Engineer: The target is ferrous iron transport protein A from Bacillota, possibly just one domain of it: MIPEEITMKSCIKRYATLDRDIHNGDGEGMGAGCRVQIISANNRGMTIQTEKCPCCHQFATISNVKRRDLTLIK

The starting antibody Fv, with its heavy chain (HC) and light chain (LC) each numbered sequentially, is: VH: EVQLVQSGAEVKKPGESLKISCKGSGYTVTDYFIGWVRQMPGKGLEWMGVIHLGDSLKRYSPSFQGQVTISADKSISTAYLQWSSLKASDTAMYYCARLDTGKIKGGRVYAFDVWGKGTTVTVSS VL: QSVLTQPPSASGTPGQRVTISCSGSSSSFRYLNIYWYQQLPGTAPKLFIYRNDNRPSGVPDRFSGSKSGTSASLAISGLRSEDEADYYCAALDRAKKLHVFGTGTKVTVL

The predicted pose of the binder on its target:
Amino acid sequence: MIPEEITMKSCIKRYATLDRDIHNGDGEGMGAGCRVQIISANNRGMTIQTEKCPCCHQFATISNVKRRDLTLIK
Amino acid sequence: EVQLVQSGAEVKKPGESLKISCKGSGYTVTDYFIGWVRQMPGKGLEWMGVIHLGDSLKRYSPSFQGQVTISADKSISTAYLQWSSLKASDTAMYYCARLDTGKIKGGRVYAFDVWGKGTTVTVSS
Amino acid sequence: QSVLTQPPSASGTPGQRVTISCSGSSSSFRYLNIYWYQQLPGTAPKLFIYRNDNRPSGVPDRFSGSKSGTSASLAISGLRSEDEADYYCAALDRAKKLHVFGTGTKVTVL
Repeated sequence: MIPEEITMKSCIKRYATLDRDIHNGDGEGMGAGCRVQIISANNRGMTIQTEKCPCCHQFATISNVKRRDLTLIK
Repeated sequence: EVQLVQSGAEVKKPGESLKISCKGSGYTVTDYFIGWVRQMPGKGLEWMGVIHLGDSLKRYSPSFQGQVTISADKSISTAYLQWSSLKASDTAMYYCARLDTGKIKGGRVYAFDVWGKGTTVTVSS
Repeated sequence: QSVLTQPPSASGTPGQRVTISCSGSSSSFRYLNIYWYQQLPGTAPKLFIYRNDNRPSGVPDRFSGSKSGTSASLAISGLRSEDEADYYCAALDRAKKLHVFGTGTKVTVL
């Protein structure tokens, strides 16, 4: 989880690992352990983007991600 | 027509090296992954790994990491599977297959839609 | 999830309906889209069902797929002798970055 002492603004452009599974509404899920980049943040949460997948060549973007869903990577 | 043409059957001895090939034609080969799939005699399908022919981005199955090398030469639209030292347990059929990632209503396909005929590898003393 | 489990065999007489299950051992299964491949004896696999319930052109409509959060199924209605083959479910597990094949089911027409 992202500690409360770290501001959401300071997380933008940083990389993180998903701590739990997250779904979007189009039938594609994103599982715990995915490496993601935080690309924006607002009062509803963070927007994350996956790196290009070595198995499918696709990026994915998910919004409204919470502090509890992410662990920052150095 | 979309085709994957695999190299011919191989009969080898333990300890020998081997490189087998899979050539794609009839489509833009550099837009797609090619996957390698092992099938041991009388057994099921085992995913070994994938490589994207456009940028050589690749992923091995953990079961095969360090056991084989997957590579590509995009100038001749060809993917390779390679062993530095064969074992008798490498005796199997090896398929290559193209991964379709096209968009459809509701999301993307992630399916092996075109398969080569396979390369039989026999490793015996 | 690293394993998709199928029954090792299924059988029926001509004209019957045969159903093949596919399940994963982890909670991530409900997020997977399931694909089905037919492998006739001595041939390469062929894609029969994509994204749970879609048929490619050329696959007979007596083949149908379905999926719930805990399992997926391939159903063959009006079973014919040419349906005698091995059937594999499969998925891309995007979180684990793995393409996974099921353990396989041999369908026998009695």

Analyst: Every structure and binding outcome here is a prediction, with no experimental measurement behind it.

Engineer: In the first trial, what would you expect LC H99K to do to the strength of binding?

Analyst: Probably weaken it a great deal. LC H99, in CDR-L3, lies against target C55 and hydrogen-bonds to its backbone. With lysine there, no reliable bound arrangement emerges. A flexible, charged chain may be a poor substitute for a compact ring that supplies both packing and a directed bond. The starting design remains our reference, the best so far.

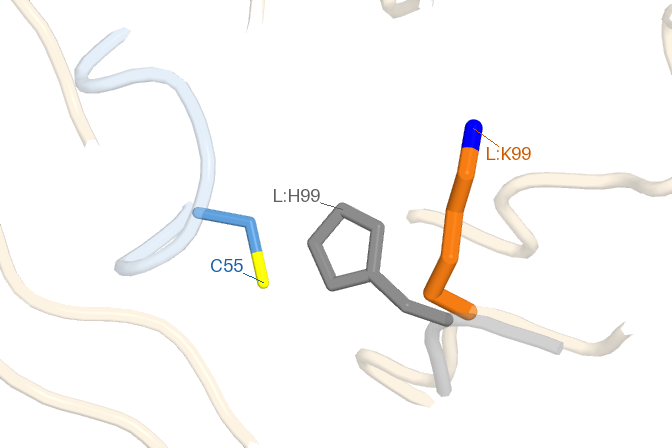
LC H99K beside target C55, with the old side chain in gray, the new one in orange and the target's residues in blue. Throughout, dashed lines are the polar contacts of just the one model drawn; a bond that most other predictions lack is treated as absent in the text.

Engineer: Would HC L99Q be a step backward for this binder?

Analyst: Yes, predicted binding worsens. HC L99, in CDR-H3, only grazes target C55 and C56, yet the glutamine variant cannot be placed with confidence. Perhaps the space beside those cysteines suits a nonpolar side chain better than an amide that needs hydrogen-bond partners.

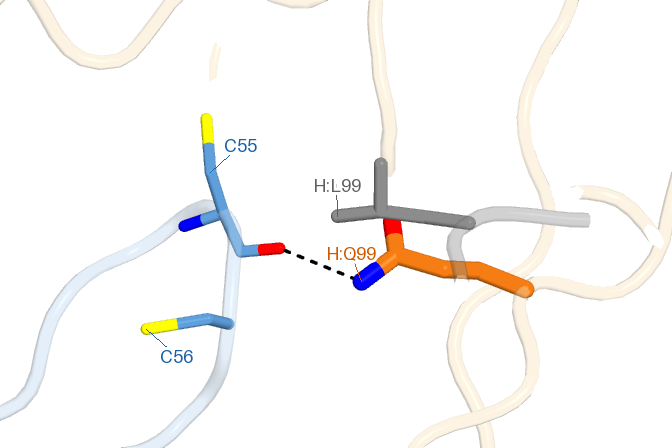
HC L99Q near target C55 and C56.

Engineer: Does LC Y31R together with LC L98I compromise recognition of the target?

Analyst: Yes, predicted recognition is badly compromised. In the reference, LC Y31 of CDR-L1 rests against target H23, while LC L98 of CDR-L3 brushes target C55. The variant has no dependable docking. Losing an aromatic partner for the histidine is a plausible cause, but the two mutations cannot be judged separately.

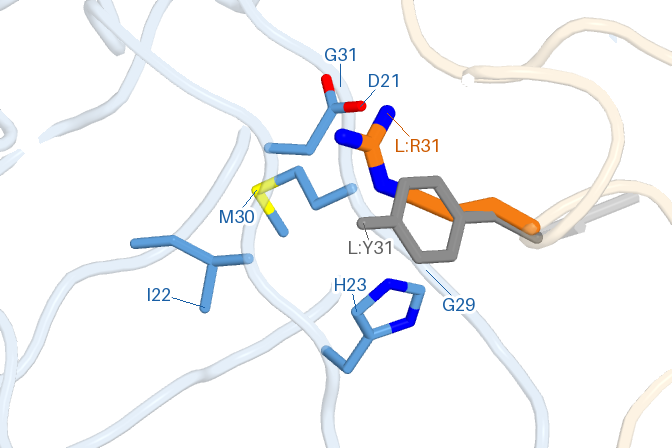
LC Y31R, overlaid on the reference pose, near target D21, H23 and M30.

Engineer: If the binder carried HC D55W, would its binding get stronger?

Analyst: No, it is predicted to weaken instead. HC D55, in CDR-H2, hydrogen-bonds to target H57. Tryptophan removes the carboxylate and adds a bulky ring, which probably costs that polar pairing, although the variant's placement is too uncertain to show it.

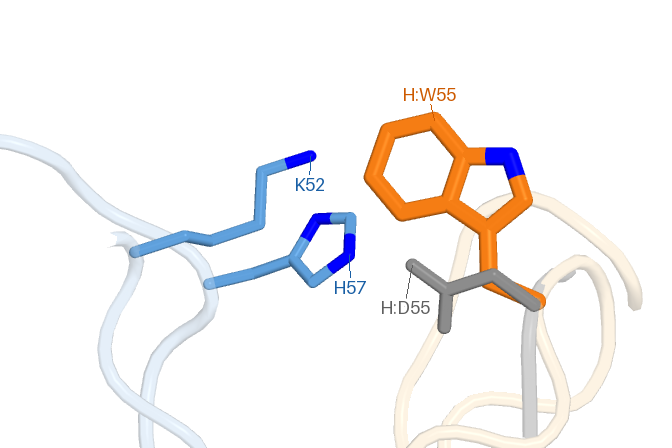
HC D55W, overlaid on the reference pose, with target K52 and H57.

Engineer: Does HC Y110V favour binding or disfavour it?

Analyst: Neither, according to the prediction. HC Y110, in CDR-H3, hydrogen-bonds to target E28 and presses against C56, whereas valine only skims target C56 and Q58. Elsewhere, HC W47 gains contact with target C55. LC R94 leaves target C56 and forms a hydrogen bond to Q58, while HC R108 loses its own bond to that residue. These gains and losses may cancel out, and the reference keeps its tyrosine.

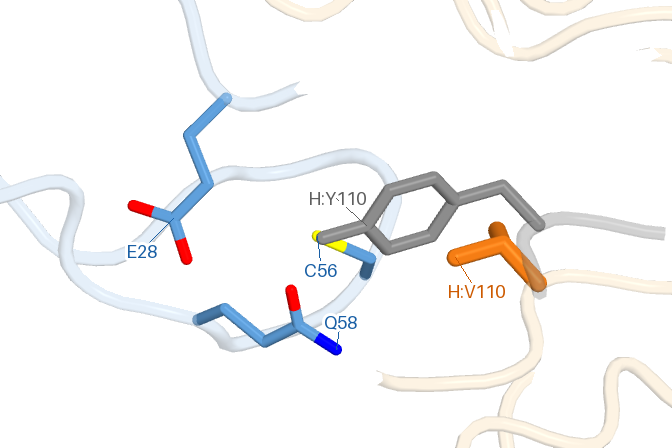
HC Y110V with target E28, C56 and Q58.

Engineer: What effect, if any, would you expect from LC L92Y?

Analyst: Probably weaker binding. LC L92, in CDR-L3, sits against target C55 and C56, and the tyrosine variant yields no trustworthy complex. The longer, rigid side chain may not fit so close to the cysteines.

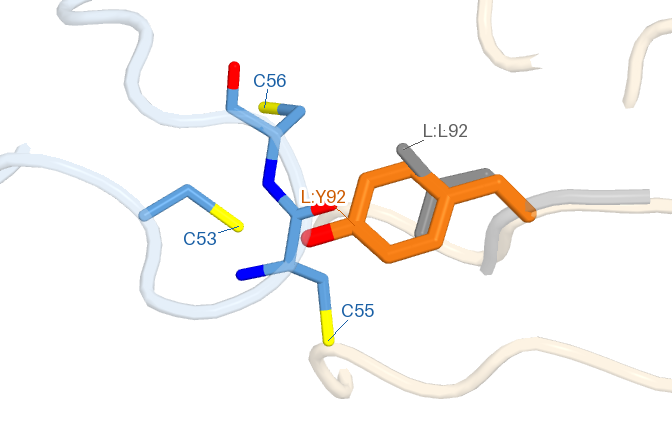
LC L92Y, overlaid on the reference pose, beside target C53, C55 and C56.

Engineer: Would HC F33W with LC R94K set the binder back?

Analyst: Yes, modelled binding worsens sharply. HC F33, in CDR-H1, spans target P54 through H57. LC R94, in CDR-L3, forms a salt bridge with target E28 and contacts C56. With both replaced, the binding mode is unresolved. Tryptophan could crowd the target loop, and lysine keeps the charge but lacks arginine's broad hydrogen-bonding group. Either or both could be responsible.

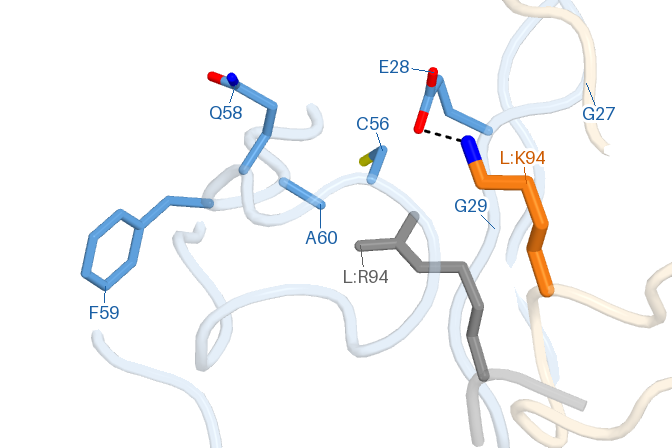
LC R94K among target residues including E28, C56 and Q58.

Engineer: Does HC H52K compromise recognition?

Analyst: Yes, severely, in the prediction. HC H52, in CDR-H2, nestles against target H57, and the lysine variant finds no convincing fit. My inference is that this part of the target suits a compact ring better than a long, positively charged chain.

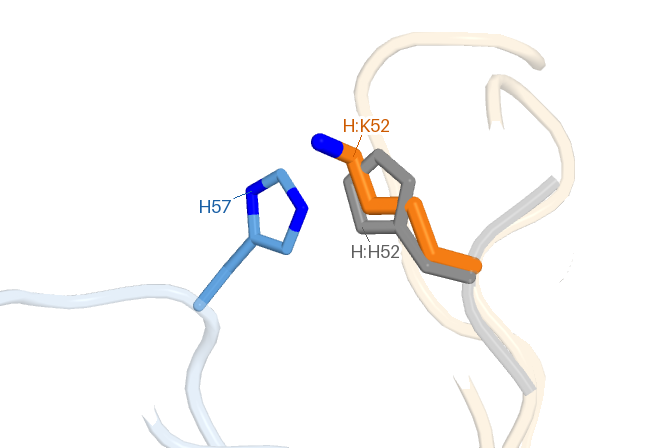
HC H52K, overlaid on the reference pose, next to target H57.

Engineer: With HC Y110W, would the binder hold the target more tightly?

Analyst: No, it is expected to hold it far more weakly. Where tyrosine reaches target E28 and C56, tryptophan leaves the whole interface uncertain. Valine also gives up the hydrogen bond to target E28 and is tolerated, so the size or shape of tryptophan is the likelier problem.

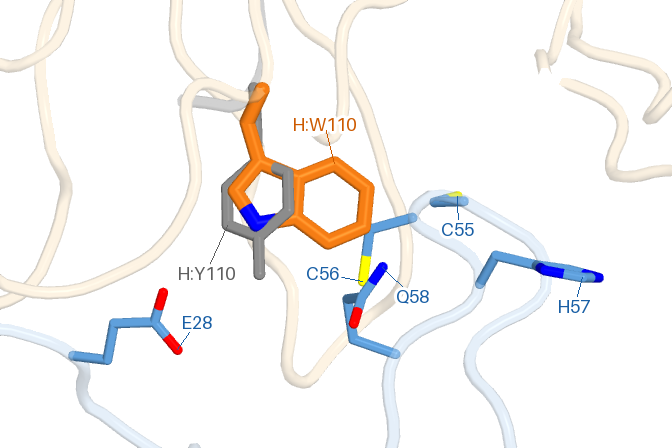
HC Y110W, overlaid on the reference pose, near target E28, C56 and Q58.

Engineer: Does the pairing of HC L57N and HC R59G favour binding or disfavour it?

Analyst: It strongly disfavours predicted binding. Both of these CDR-H2 residues lean on target P54, with HC L57 also meeting target K52 and HC R59 meeting target C55. The variant has no well-defined position on the target. A short amide and a glycine presumably leave less surface against the proline, though their shares of the loss are unknown.

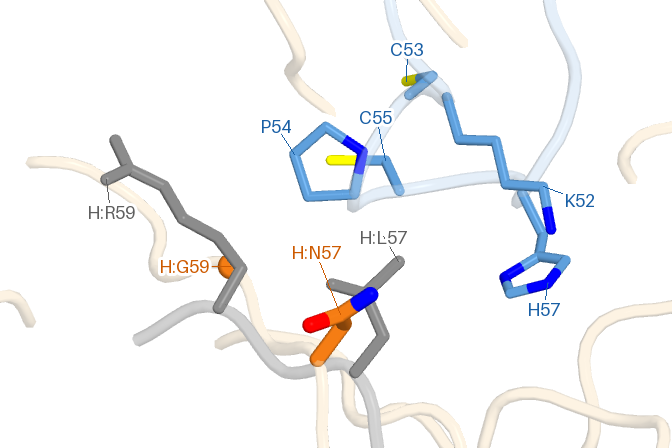
HC L57N and HC R59G around target K52, P54 and C55.

Engineer: What would you expect when HC L57N comes with LC Y31H instead?

Analyst: Probably much weaker binding. This changes the leucine beside target K52 and P54 and the tyrosine beside target H23, and no credible complex results. Both mutations reduce nonpolar surface, which may matter. Neither position is changed alone, however, so the blame stays unassigned.

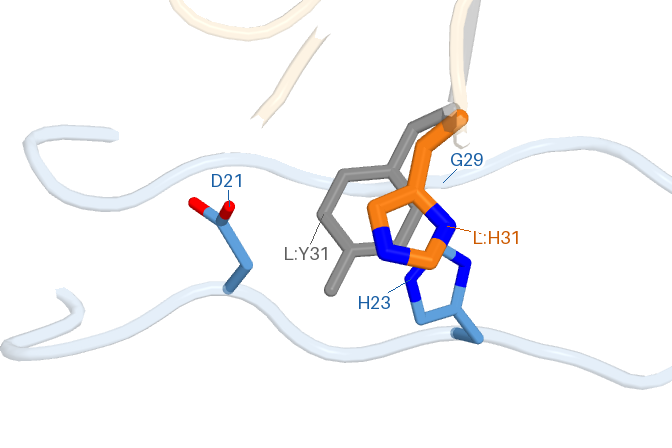
LC Y31H, overlaid on the reference pose, with target D21, H23 and G29.

Engineer: Would HC V50L plus HC G107K be a step backward?

Analyst: No, a predicted step forward. In CDR-H2, HC V50 hardly reaches target P54 and C55, while the longer leucine settles against C55. In CDR-H3, HC G107 only grazes target D26, while lysine forms a salt bridge with it. Framework residue HC W47 also gains contact with target C55, as LC L92 loses it. Better filling and charge pairing could each help, and both mutations enter the new reference.

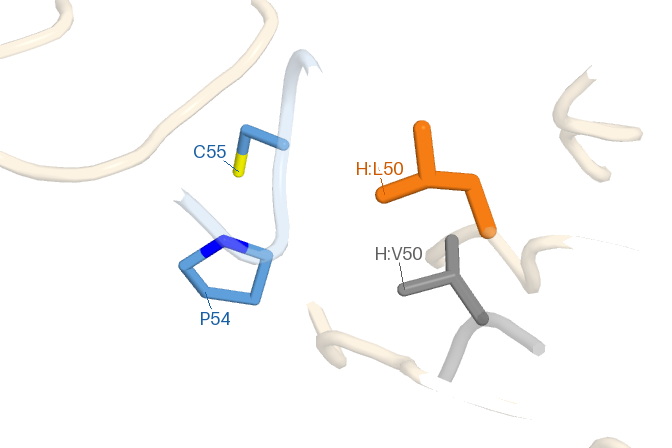
HC V50L beside target P54 and C55.

Engineer: Does LC N33D compromise recognition, compared with that new reference?

Analyst: Yes, computed recognition suffers greatly. LC N33, in CDR-L1, lightly touches target D26 and G27, and the aspartate variant cannot be docked reliably. Since the two side chains are nearly the same shape, repulsion from the acidic target D26 or loss of the amide's hydrogen-bond donor seems likely.

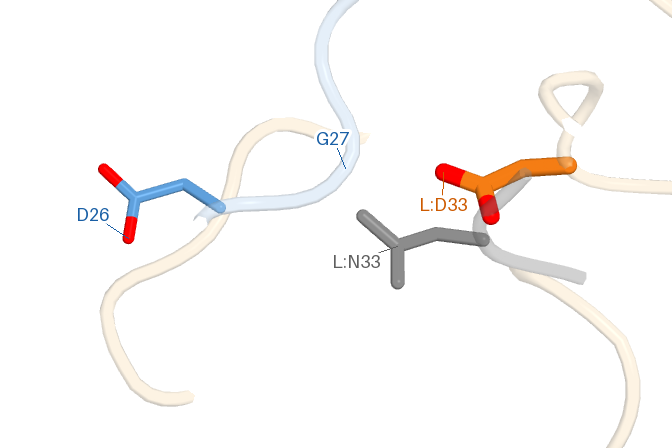
LC N33D near target D26 and G27.

Engineer: If the binder carried LC L92V and LC K97L, would binding get stronger?

Analyst: No, the prediction is that it weakens. Both lie in CDR-L3. LC L92 contacts target C56, but the shorter valine has no consistent partner. Leucine at LC 97 meets target P54, as lysine does. LC R94 gains packing with target E28, and LC A95 with target D21, but HC W47 and LC H99 both lose packing against target C55. A looser fit around the cysteines may outweigh the gains, though neither mutation is isolated.

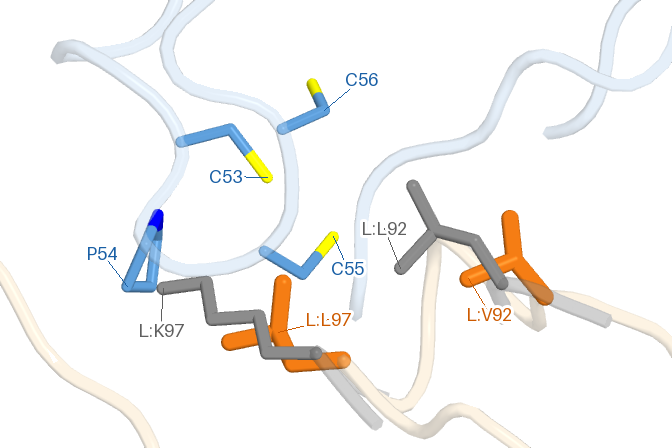
LC K97L and LC L92V along target C53 through C56.

Engineer: Does HC F33T work for binding or against it?

Analyst: For it, as modelled. Phenylalanine covers target P54 through H57, while threonine merely brushes H57. Other residues gain, however: HC L57 meets target H57, HC T101 hydrogen-bonds to target Q58, and HC Y110 picks up its bond to target E28 again. Removing the ring may let the surrounding loops seat better, so a residue with broad contacts can still be worth replacing. HC F33T joins the reference.

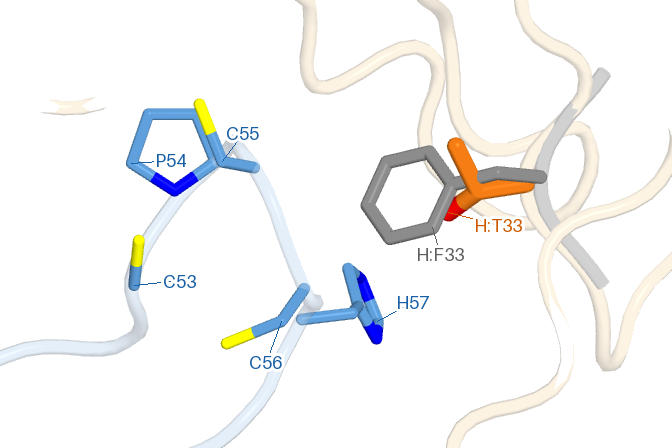
HC F33T facing target C53 through H57.

Engineer: What would you expect HC L50I with HC D55W to do to binding?

Analyst: Probably weaken it drastically. In the reference, HC L50 rests on target C55, and HC D55 both touches and hydrogen-bonds to target H57. The variant's contacts cannot be read with confidence. HC D55W is unfavourable alone in the starting design, making it a suspect, but isoleucine's different branching may also contribute.

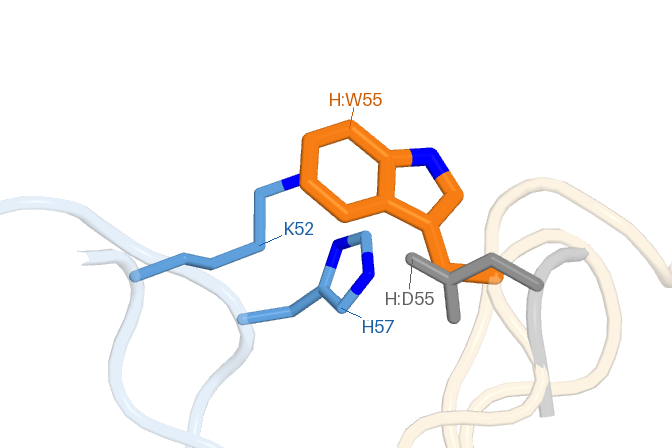
HC D55W, overlaid on the reference pose, near target K52 and H57.

Engineer: Would LC A95P be a step backward?

Analyst: No, predicted binding improves. Alanine at this CDR-L3 position contacts target D21, whereas proline lies against target G29 and M30. LC R94 gains contact with target C53 but loses its salt bridge to target E28, and LC K96 loses one to target D21. Proline's packing on the target strand, perhaps with a stiffer binder loop, seems to outweigh those losses. The mutation is carried into the reference.

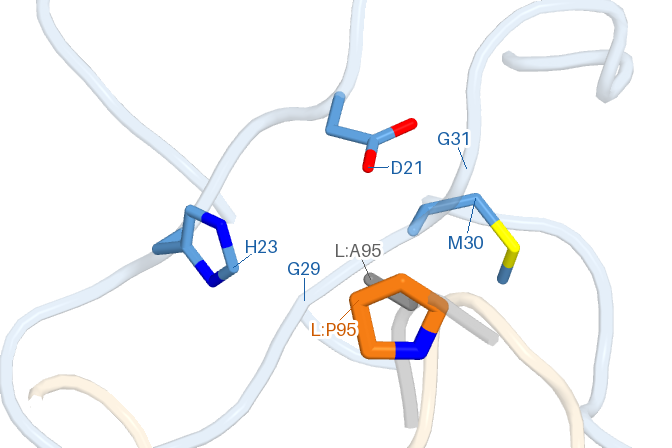
LC A95P near target D21, G29 and M30.

Engineer: Does LC N33L compromise recognition of the target?

Analyst: Yes, predicted recognition falls steeply. In the current reference, LC N33 hydrogen-bonds to the backbone of target D26. Leucine sits against target D26 and G27, but its side chain cannot make that bond. LC R94 also loses its bond to the backbone of target G29, while HC Y110 gains contact with target Q58. Aspartate and leucine both lack asparagine's side-chain donor, which may explain why both fare poorly.

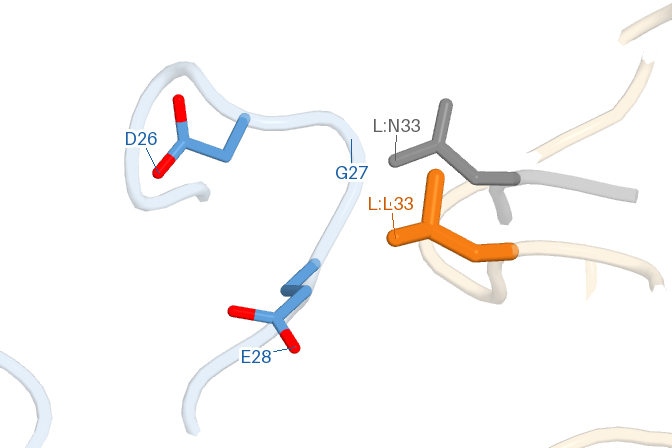
LC N33L beside target D26, G27 and E28.

Engineer: Which design comes out best overall?

Analyst: The one carrying HC F33T, HC V50L, HC G107K and LC A95P. It is predicted to bind far better than the starting design, with moderate confidence in its interface. Its sequence is: VH: EVQLVQSGAEVKKPGESLKISCKGSGYTVTDYTIGWVRQMPGKGLEWMGLIHLGDSLKRYSPSFQGQVTISADKSISTAYLQWSSLKASDTAMYYCARLDTGKIKGKRVYAFDVWGKGTTVTVSS VL: QSVLTQPPSASGTPGQRVTISCSGSSSSFRYLNIYWYQQLPGTAPKLFIYRNDNRPSGVPDRFSGSKSGTSASLAISGLRSEDEADYYCAALDRPKKLHVFGTGTKVTVL

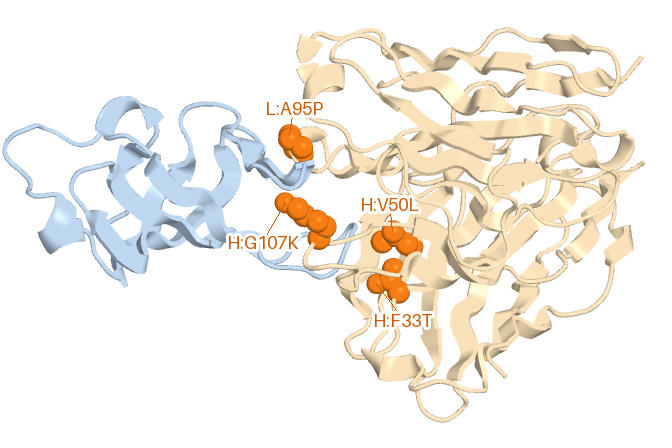
The whole final complex, with the target in pale blue, the binder in pale orange and the side chains that differ from the start as orange spheres.

Engineer: What does this target want from a binder?

Analyst: The predictions favour a close but uncrowded fit around the target loop from K52 to Q58. HC W47, HC L50, HC L99 and LC L92 give target C55 and C56 nonpolar surroundings, and LC H99 bonds to the backbone there. HC L57, HC R59 and LC K97 cover target P54. Polar partners serve the rest of the loop, with HC H52 and HC D55 at target H57, and HC T101 and HC R108 at target Q58. At HC 33, the small threonine is preferred to phenylalanine.

Along target D26 to M30, they favour a hydrogen-bonding amide at LC 33 and proline at LC 95, with LC R94 reaching between this stretch and the loop. Lysine at HC 107 complements target D26, although its benefit appears only together with HC V50L. Nearby, LC Y31 offers a ring to target H23.

They argue against bulky aromatics at HC 55 and LC 92, and against tryptophan at HC 110, where tyrosine or valine serves. They also disfavour lysine in place of HC H52 or LC H99, glutamine at HC 99, and aspartate or leucine at LC 33.